User: The target is a bacterial heme-binding protein, and the binder is a nanobody.

Target sequence: MLTITRIDRDDAHALIDAAIERSTQIGIPMCIAVADDSGYLVAFDRMDTAKPTSVSIAIDKAFTAAGARNPTSFYAKVSIPGGPAWGIDHSNDGHFTAIPGGIPVLHNDVVIGAIGISGGNSSQDDDVATYAVTHAGPLVGPPQTGGPHRAGTTSPREDEAR

Starting nanobody: QVQLVETGGGLVQPGGSLRLSCTASGFTGVIFYMTWYRQAPGKQRELVAVIARIDGETNYTDSVRGRFTISRDNTKNMVYLQMNSLKPEDTAVYYCNVNDTDSWGQGTQVTVSS

Predicted complex (target, then binder):
Amino acid sequence: MLTITRIDRDDAHALIDAAIERSTQIGIPMCIAVADDSGYLVAFDRMDTAKPTSVSIAIDKAFTAAGARNPTSFYAKVSIPGGPAWGIDHSNDGHFTAIPGGIPVLHNDVVIGAIGISGGNSSQDDDVATYAVTHAGPLVGPPQTGGPHRAGTTSPREDEAR
Amino acid sequence: QVQLVETGGGLVQPGGSLRLSCTASGFTGVIFYMTWYRQAPGKQRELVAVIARIDGETNYTDSVRGRFTISRDNTKNMVYLQMNSLKPEDTAVYYCNVNDTDSWGQGTQVTVSS
Repeated sequence: MLTITRIDRDDAHALIDAAIERSTQIGIPMCIAVADDSGYLVAFDRMDTAKPTSVSIAIDKAFTAAGARNPTSFYAKVSIPGGPAWGIDHSNDGHFTAIPGGIPVLHNDVVIGAIGISGGNSSQDDDVATYAVTHAGPLVGPPQTGGPHRAGTTSPREDEAR
Repeated sequence: QVQLVETGGGLVQPGGSLRLSCTASGFTGVIFYMTWYRQAPGKQRELVAVIARIDGETNYTDSVRGRFTISRDNTKNMVYLQMNSLKPEDTAVYYCNVNDTDSWGQGTQVTVSS
């Protein structure tokens, strides 16, 4: 039997609020999805004037990042022709999405959910997703990339600087 | 801010080997993957290799596949690039990155020449 930590409703809305804040700062209306650790939708927000096709794309990015445990931007690098994950975007009835803008949410080094952002270009979507997970979520301390420190364990978050 | 320090570059003969190292510091948030890029004079920066933190999944650009090996030390936020069977066309400045941020280090020069 398993004990599972997963994102709750309040965490999901905090992530959405942070994503809206960043989307407003950069002037790009977004669709924002938050999924749980298994990729099921927990919360969603469509900002006024966001592209209609971004509704399903944001949801698919959140699904992908949660289930695969990696950002969708990583799969953009490994799912190219000749790459080790070529064709992975045909899995899951086509909902596996290798387009930047999906980022896992971690607690104590465990994926508890993910956010998916769609509405701008890949860089803008990823910017908003990154901002949301760094400013809203109850992330267990970052695997800090600061100078001489122990940041790369497979257990709880590494040392931090800042 | 994020600071990236690349080391290990140098001048080598064709067929030689080098091992590049990169240390990332000052990063806030989760490191999900690390990359090596290179830029030859007059060319755009290109992906060389990528490695995921969680499962160690990798990819390489076709021109280095089988010759270069990316690896990491998660305990030290370090990434390495073992470069074997070096060719003149591998001559470039090599850069590392974390999560494809727009923060860059100075890079390390690799020159392959007789």

Where does the nanobody sit?

Model: It covers a patch of helix, strand and loop. Binder Phe32, in CDR1, lies against the target's nonpolar Pro71, Ile103, Pro104 and Leu106, while neighboring Tyr33 meets the helix bearing target Ser73, Phe74 and Lys77. CDR2 stretches from target Arg69 and Asp109 to Val78 and Pro84, and Asp100 in CDR3 pairs with target Lys77. Numbering is sequential along each chain, not an antibody scheme. None of these binders has been made or assayed; structures and outcomes alike are predictions.

User: What do Y33H, R53N and T58L do together?

Model: This variant is computed to be unfavorable against the start, which remains the reference, meaning the best design so far. Binder His33 keeps target Pro71 and Phe74 but loses tyrosine's hydrogen bond to Ser73 and its contact with Lys77. Binder Asn53 gives up a salt bridge to target Asp109, while position 58 stays peripheral. The pose also shifts, loosening other contacts with target Lys77, so the cost may be shared.

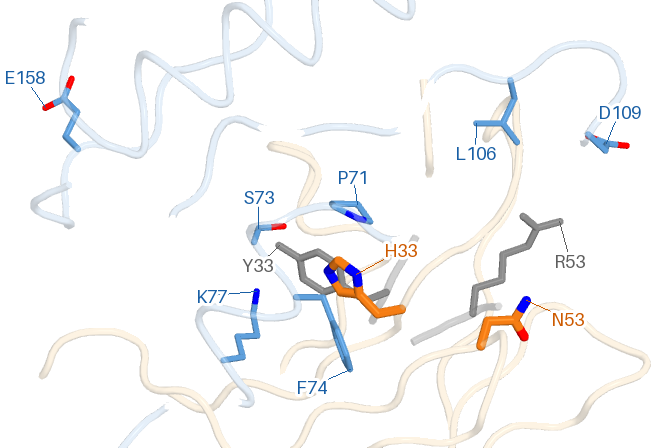
Y33H and R53N near target Ser73, Phe74, Lys77 and Asp109, with old side chains gray, new ones orange and target residues blue. Dashes in these pictures mark polar contacts in a single prediction; the text counts only contacts that most of the models share.

User: How about G26P, I31L and D100F?

Model: They are computed to be strongly unfavorable. Binder Gly26 and Ile31 have no lasting target contact in the reference, whereas Asp100 forms a salt bridge with target Lys77 that phenylalanine cannot make. The variant has no reliable placement, so the cause remains open.

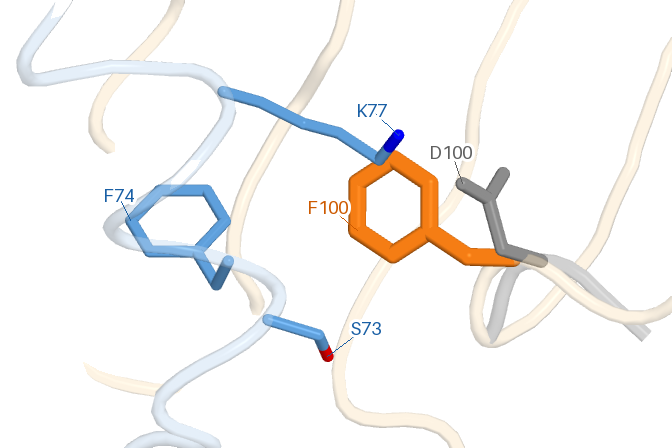
D100F, overlaid on the reference pose, near target Ser73, Phe74 and Lys77.

User: And I31V, F32W and E57K?

Model: The combination is computed to be about neutral, and the reference stays. Although the pose moves, binder Trp32 covers the same nonpolar patch as phenylalanine, Lys57 rests on target Phe74 as glutamate does, and binder position 31 remains uninvolved. The patch seems to accept a larger ring.

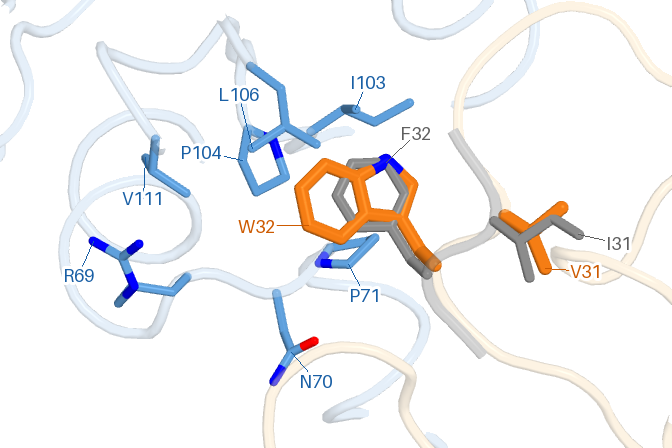
F32W and I31V near target Pro71, Ile103, Pro104 and Leu106.

User: What does F32Y do alone?

Model: F32Y is computed to be favorable and enters the reference. Binder Tyr32 retains the ring contacts with target Pro71, Ile103, Pro104 and Leu106 and adds a hydrogen bond to the Pro104 backbone. The pose adjusts, bringing binder Ile54 against target Leu106. The hydroxyl probably helps by satisfying a polar backbone group within a greasy patch.

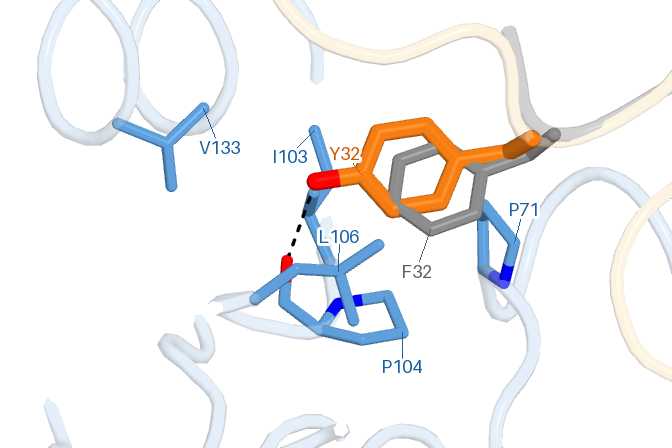
F32Y with target Pro71, Ile103, Pro104, Leu106 and Val133.

User: What happens with T35R, I54S and N59D?

Model: This set is computed to be strongly unfavorable, with no dependable pose. In the reference, binder Ile54 touches target Leu106, while binder Thr35 grazes target Lys77 and Asn59 hydrogen-bonds to that lysine's backbone. Serine offers less nonpolar surface, aspartate lacks asparagine's donor group, and arginine brings positive charge near a lysine. Any of these could contribute.

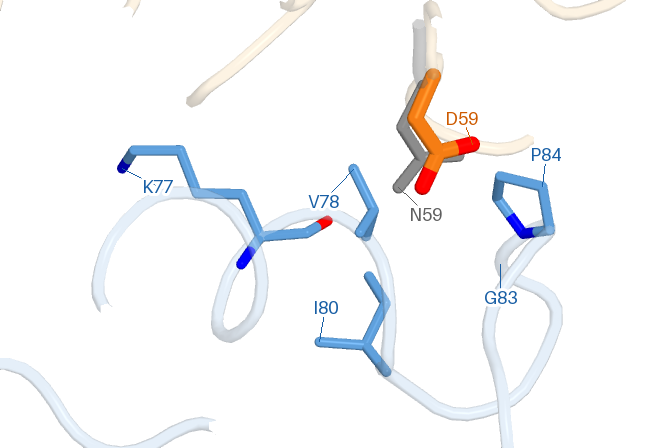
N59D, overlaid on the reference pose, near target Lys77, Val78 and Pro84.

User: How do T28W, V30I and Y33V fare?

Model: Together they are computed to be highly unfavorable. Binder Trp28 reaches target Pro143 and Arg150, and Ile30 keeps valine's contact with target Leu106. Binder Val33, however, loses target Lys77 and the hydrogen bond to Ser73. In the shifted pose, binder Tyr37, Asn59 and Asp100 also lose interactions with that lysine, suggesting that Tyr33 helps seat the surrounding interface.

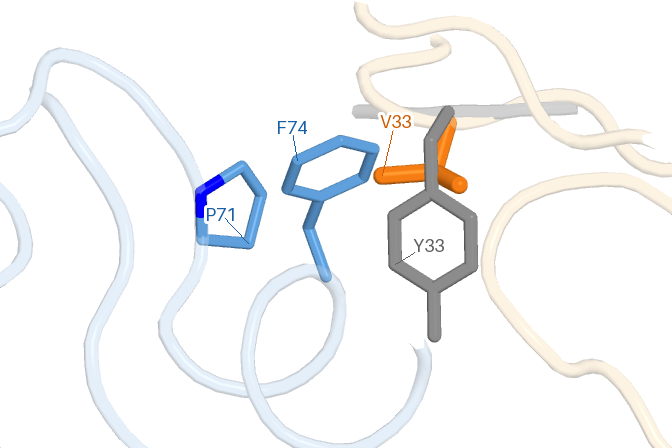
Y33V near target Pro71 and Phe74, with the reference binder overlaid on the new pose.

User: What about Y33S by itself?

Model: Y33S is computed to be strongly unfavorable. Binder Tyr33 lies against target Pro71, Phe74 and Lys77 and hydrogen-bonds to Ser73; with serine, the nanobody cannot be placed reliably. A hydroxyl alone is apparently insufficient without the ring's reach and packing surface.

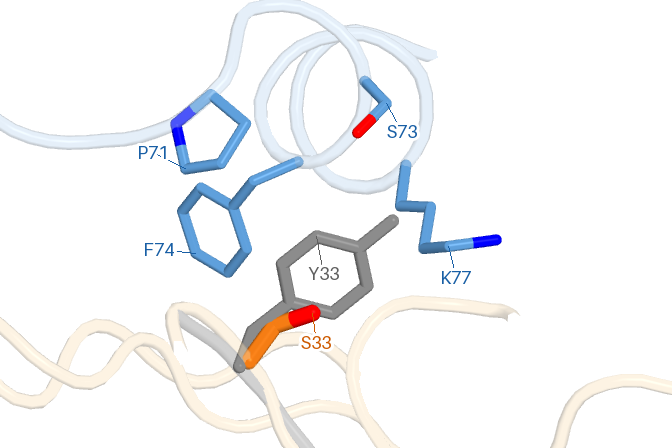
Y33S, overlaid on the reference pose, with target Pro71, Ser73, Phe74 and Lys77.

User: And Y33L with T35G and I51M?

Model: The result is computed to be unfavorable by a wide margin. Binder Leu33 touches target Ser73, Phe74 and Lys77, but misses Pro71 and has no hydroxyl to offer. Binder positions 35 and 51 lose their faint contacts. Elsewhere, binder Asn59 loses its hydrogen bond, and Asp100 approaches the like-charged target Asp126. Nonpolar bulk may not replace tyrosine, although leucine's own effect is not isolated.

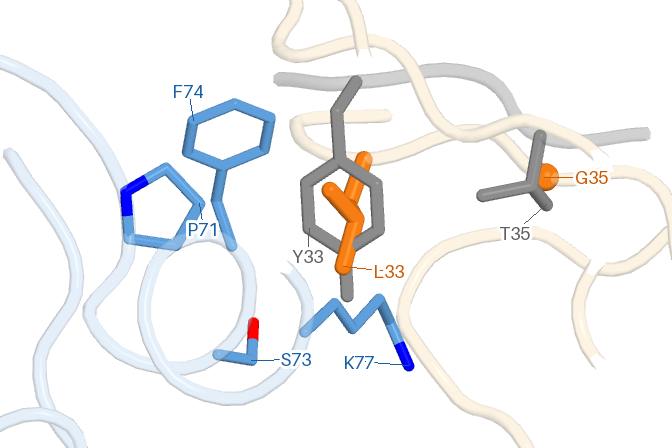
Y33L and T35G near target Pro71, Ser73, Phe74 and Lys77.

User: What comes of V30I, D55N and N99D?

Model: This variant is computed to be unfavorable. Binder Ile30 still meets target Leu106, but Asn55 lacks aspartate's hydrogen bond to target Asn70, and binder position 99 remains off the interface. Binder Ile54 and Glu57 gain contacts, while Asp100 stops packing against target Lys77. These mixed changes do not clearly explain the result.

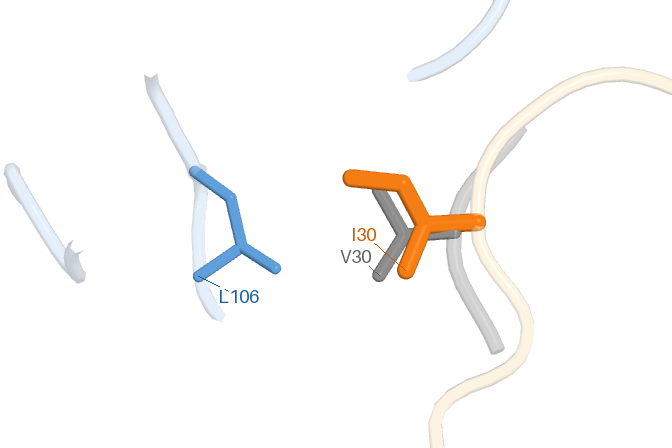
V30I beside target Leu106.

User: What does D100P do?

Model: It is computed to be roughly neutral, so the reference keeps aspartate. Binder Pro100 trades the salt bridge and packing with target Lys77 for contact with target Thr130. Either the salt bridge contributes little, as is common for exposed charge pairs, or the new contact compensates.

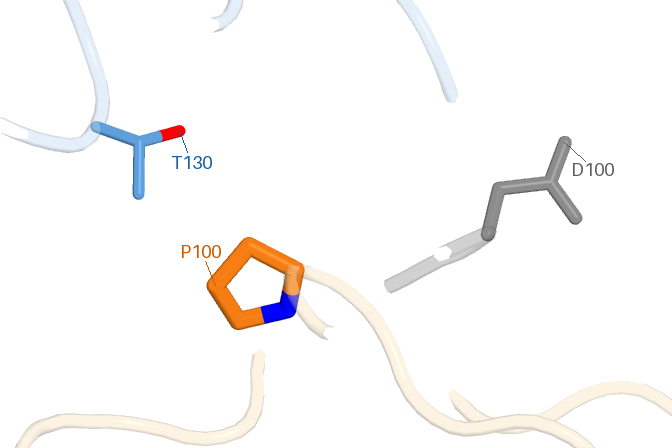
D100P beside target Thr130, with the reference binder overlaid on the new pose.

User: And Y32S?

Model: That mutation is computed to be highly unfavorable, and no trustworthy pose emerges. Binder Tyr32 spans target Pro71, Ile103, Pro104 and Leu106, and serine is probably too short to cover them or reach the Pro104 backbone. Since phenylalanine and tryptophan are tolerated, the ring appears to be the main requirement.

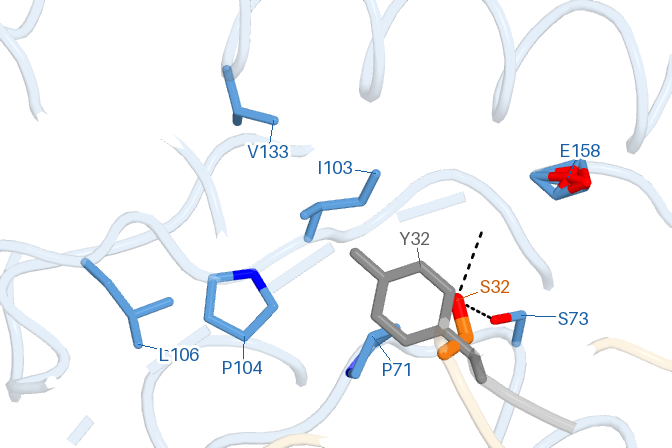
Y32S with target Pro71, Ile103, Pro104 and Leu106.

User: How about A52G with N59F?

Model: The pair is computed to be favorable, making this variant the reference. Binder Phe59 exchanges asparagine's hydrogen bond to the target Lys77 backbone for broader packing, adding target Phe74, Tyr75 and Ala85 to Val78 and Pro84. Binder Gly52 only brushes target Phe74, where alanine makes fuller contact. As the pose shifts, binder Glu57 hydrogen-bonds to target Asn70 and Tyr75 and binder Ile54 reaches target Val111, though binder Tyr37 loses its hydrogen bond. The ring plausibly suits this largely nonpolar surface while glycine makes room, but their contributions cannot be separated.

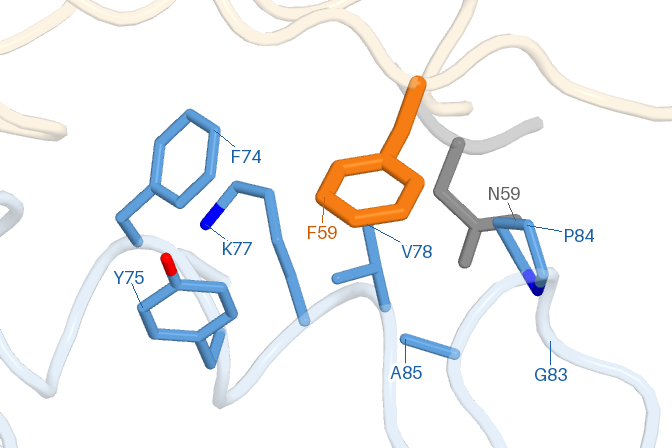
N59F with target Phe74, Tyr75, Val78, Pro84 and Ala85.

User: What happens with G52I?

Model: G52I is computed to be strongly unfavorable. Binder Ile52 presses on target Asn70, which glycine only skims, and the pose moves. Binder Tyr33 loses its hydrogen bond to target Ser73, and binder Glu57 loses both its bond to target Asn70 and its packing on Phe74. A branched side chain probably pushes its neighbors out of position.

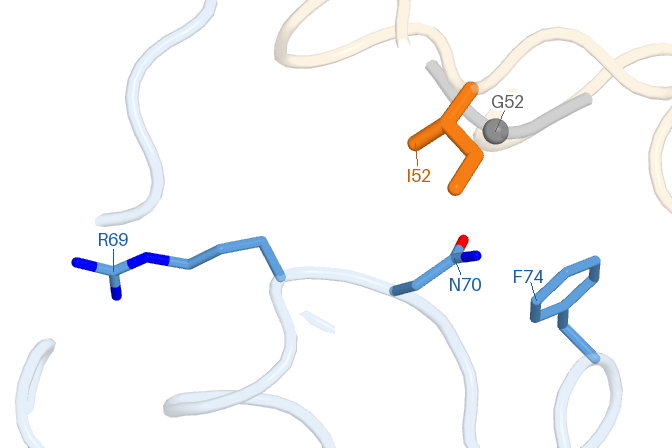
G52I near target Arg69, Asn70 and Phe74.

User: What about I51W and D100Y?

Model: These are computed to be very unfavorable, leaving the pose uncertain. In the reference, binder Ile51 hardly reaches target Phe74, and binder Asp100 pairs with target Lys77. Proline gives up that pairing without an evident cost, so the added bulk at either position may matter more than the missing charge.

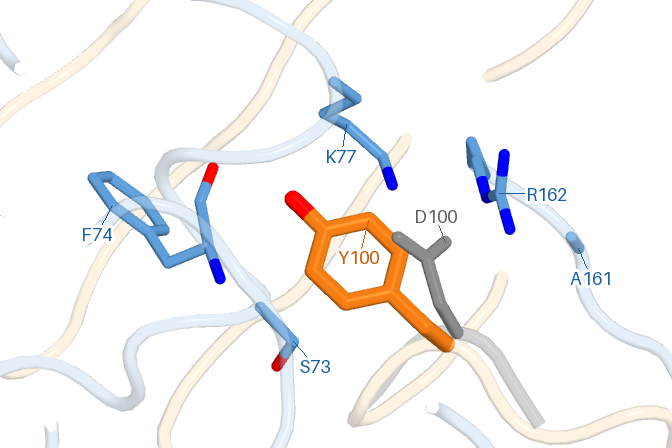
D100Y, overlaid on the reference pose, near target Ser73, Phe74 and Lys77.

User: How do T28E, V30I and I54V fare?

Model: The trio is computed to be favorable and is carried into the reference. Binder position 28 has no stable target contact before or after, Ile30 stays on target Leu106, and binder Val54 keeps isoleucine's contacts with target Arg69, Leu106 and Val111. With the partners unchanged, the contacts do not explain the gain, and no single mutation can be credited.

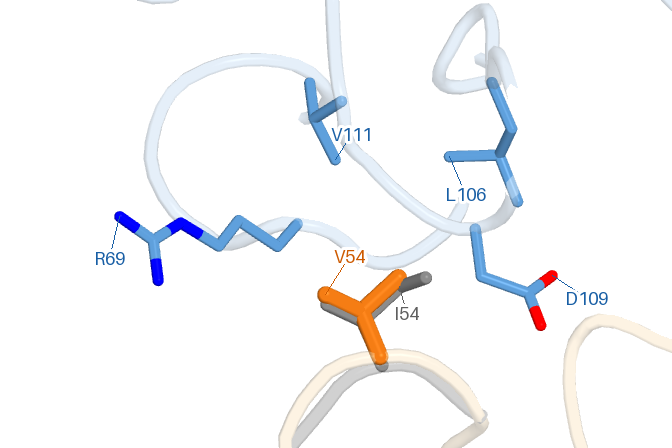
I54V with target Arg69, Leu106, Asp109 and Val111.

User: And G52A, V54I and F59N?

Model: Restoring these starting residues is computed to be strongly unfavorable. Binder Asn59 regains its bond to the target Lys77 backbone but loses target Phe74, Tyr75 and Ala85. Binder Ala52 returns to target Phe74, and Ile54 misses target Val111. In the altered pose, binder Glu57 loses its hydrogen bonds, and Asp55 swaps a salt bridge with target Arg69 for a hydrogen bond to Asn70. This supports the value of the reference's CDR2 arrangement as a whole.

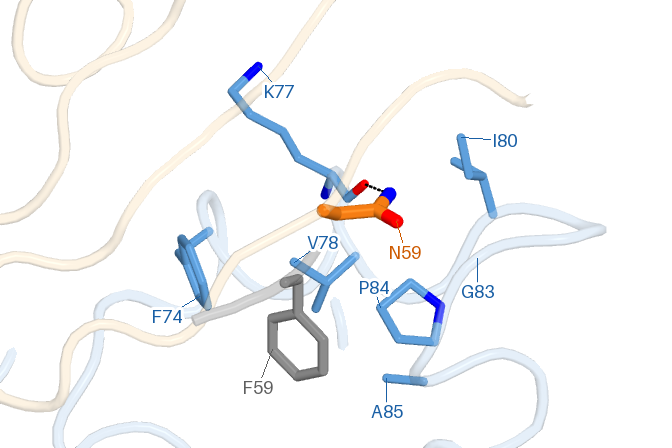
F59N near target Phe74, Lys77, Val78, Pro84 and Ala85.

User: Which design is best overall?

Model: It is the variant carrying T28E, V30I, F32Y, A52G, I54V and N59F. Together these are computed to be strongly favorable relative to the start, and the interface is predicted with confidence.

Final nanobody: QVQLVETGGGLVQPGGSLRLSCTASGFEGIIYYMTWYRQAPGKQRELVAVIGRVDGETFYTDSVRGRFTISRDNTKNMVYLQMNSLKPEDTAVYYCNVNDTDSWGQGTQVTVSS

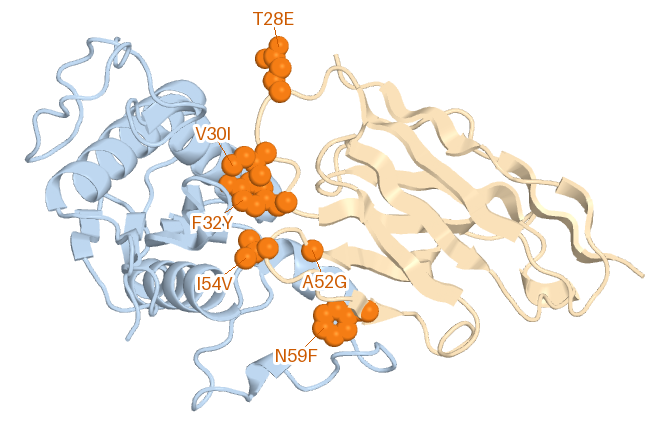
The whole final complex, with the target pale blue, the binder pale orange and side chains that differ from the start as orange spheres.

User: What does this target want from a binder?

Model: The predictions favor aromatic anchors in CDR1. Binder position 32 needs a ring against target Pro71, Ile103, Pro104 and Leu106, preferably tyrosine for its bond to the backbone. Binder Tyr33 covers target Pro71 and Phe74 while bonding to Ser73, and every variant replacing it fares worse.

In CDR2, they favor Gly52 together with Phe59, whose ring covers the target surface from Phe74 and Tyr75 to Pro84 and Ala85. Aliphatic residues at binder positions 30 and 54 meet target Leu106. Polar contacts complete the modelled interface: binder Arg53 with target Asp109, binder Asp55 with target Arg69, and binder Glu57 with target Asn70 and Tyr75.

They argue against small side chains at binder positions 32 and 33, bulk at 52, and returning to Ala52 with Asn59. Aromatics at binder position 100 are suspect, though they appear only alongside other mutations. Individual polar bonds to target Lys77 seem exchangeable, provided the aromatic packing is preserved.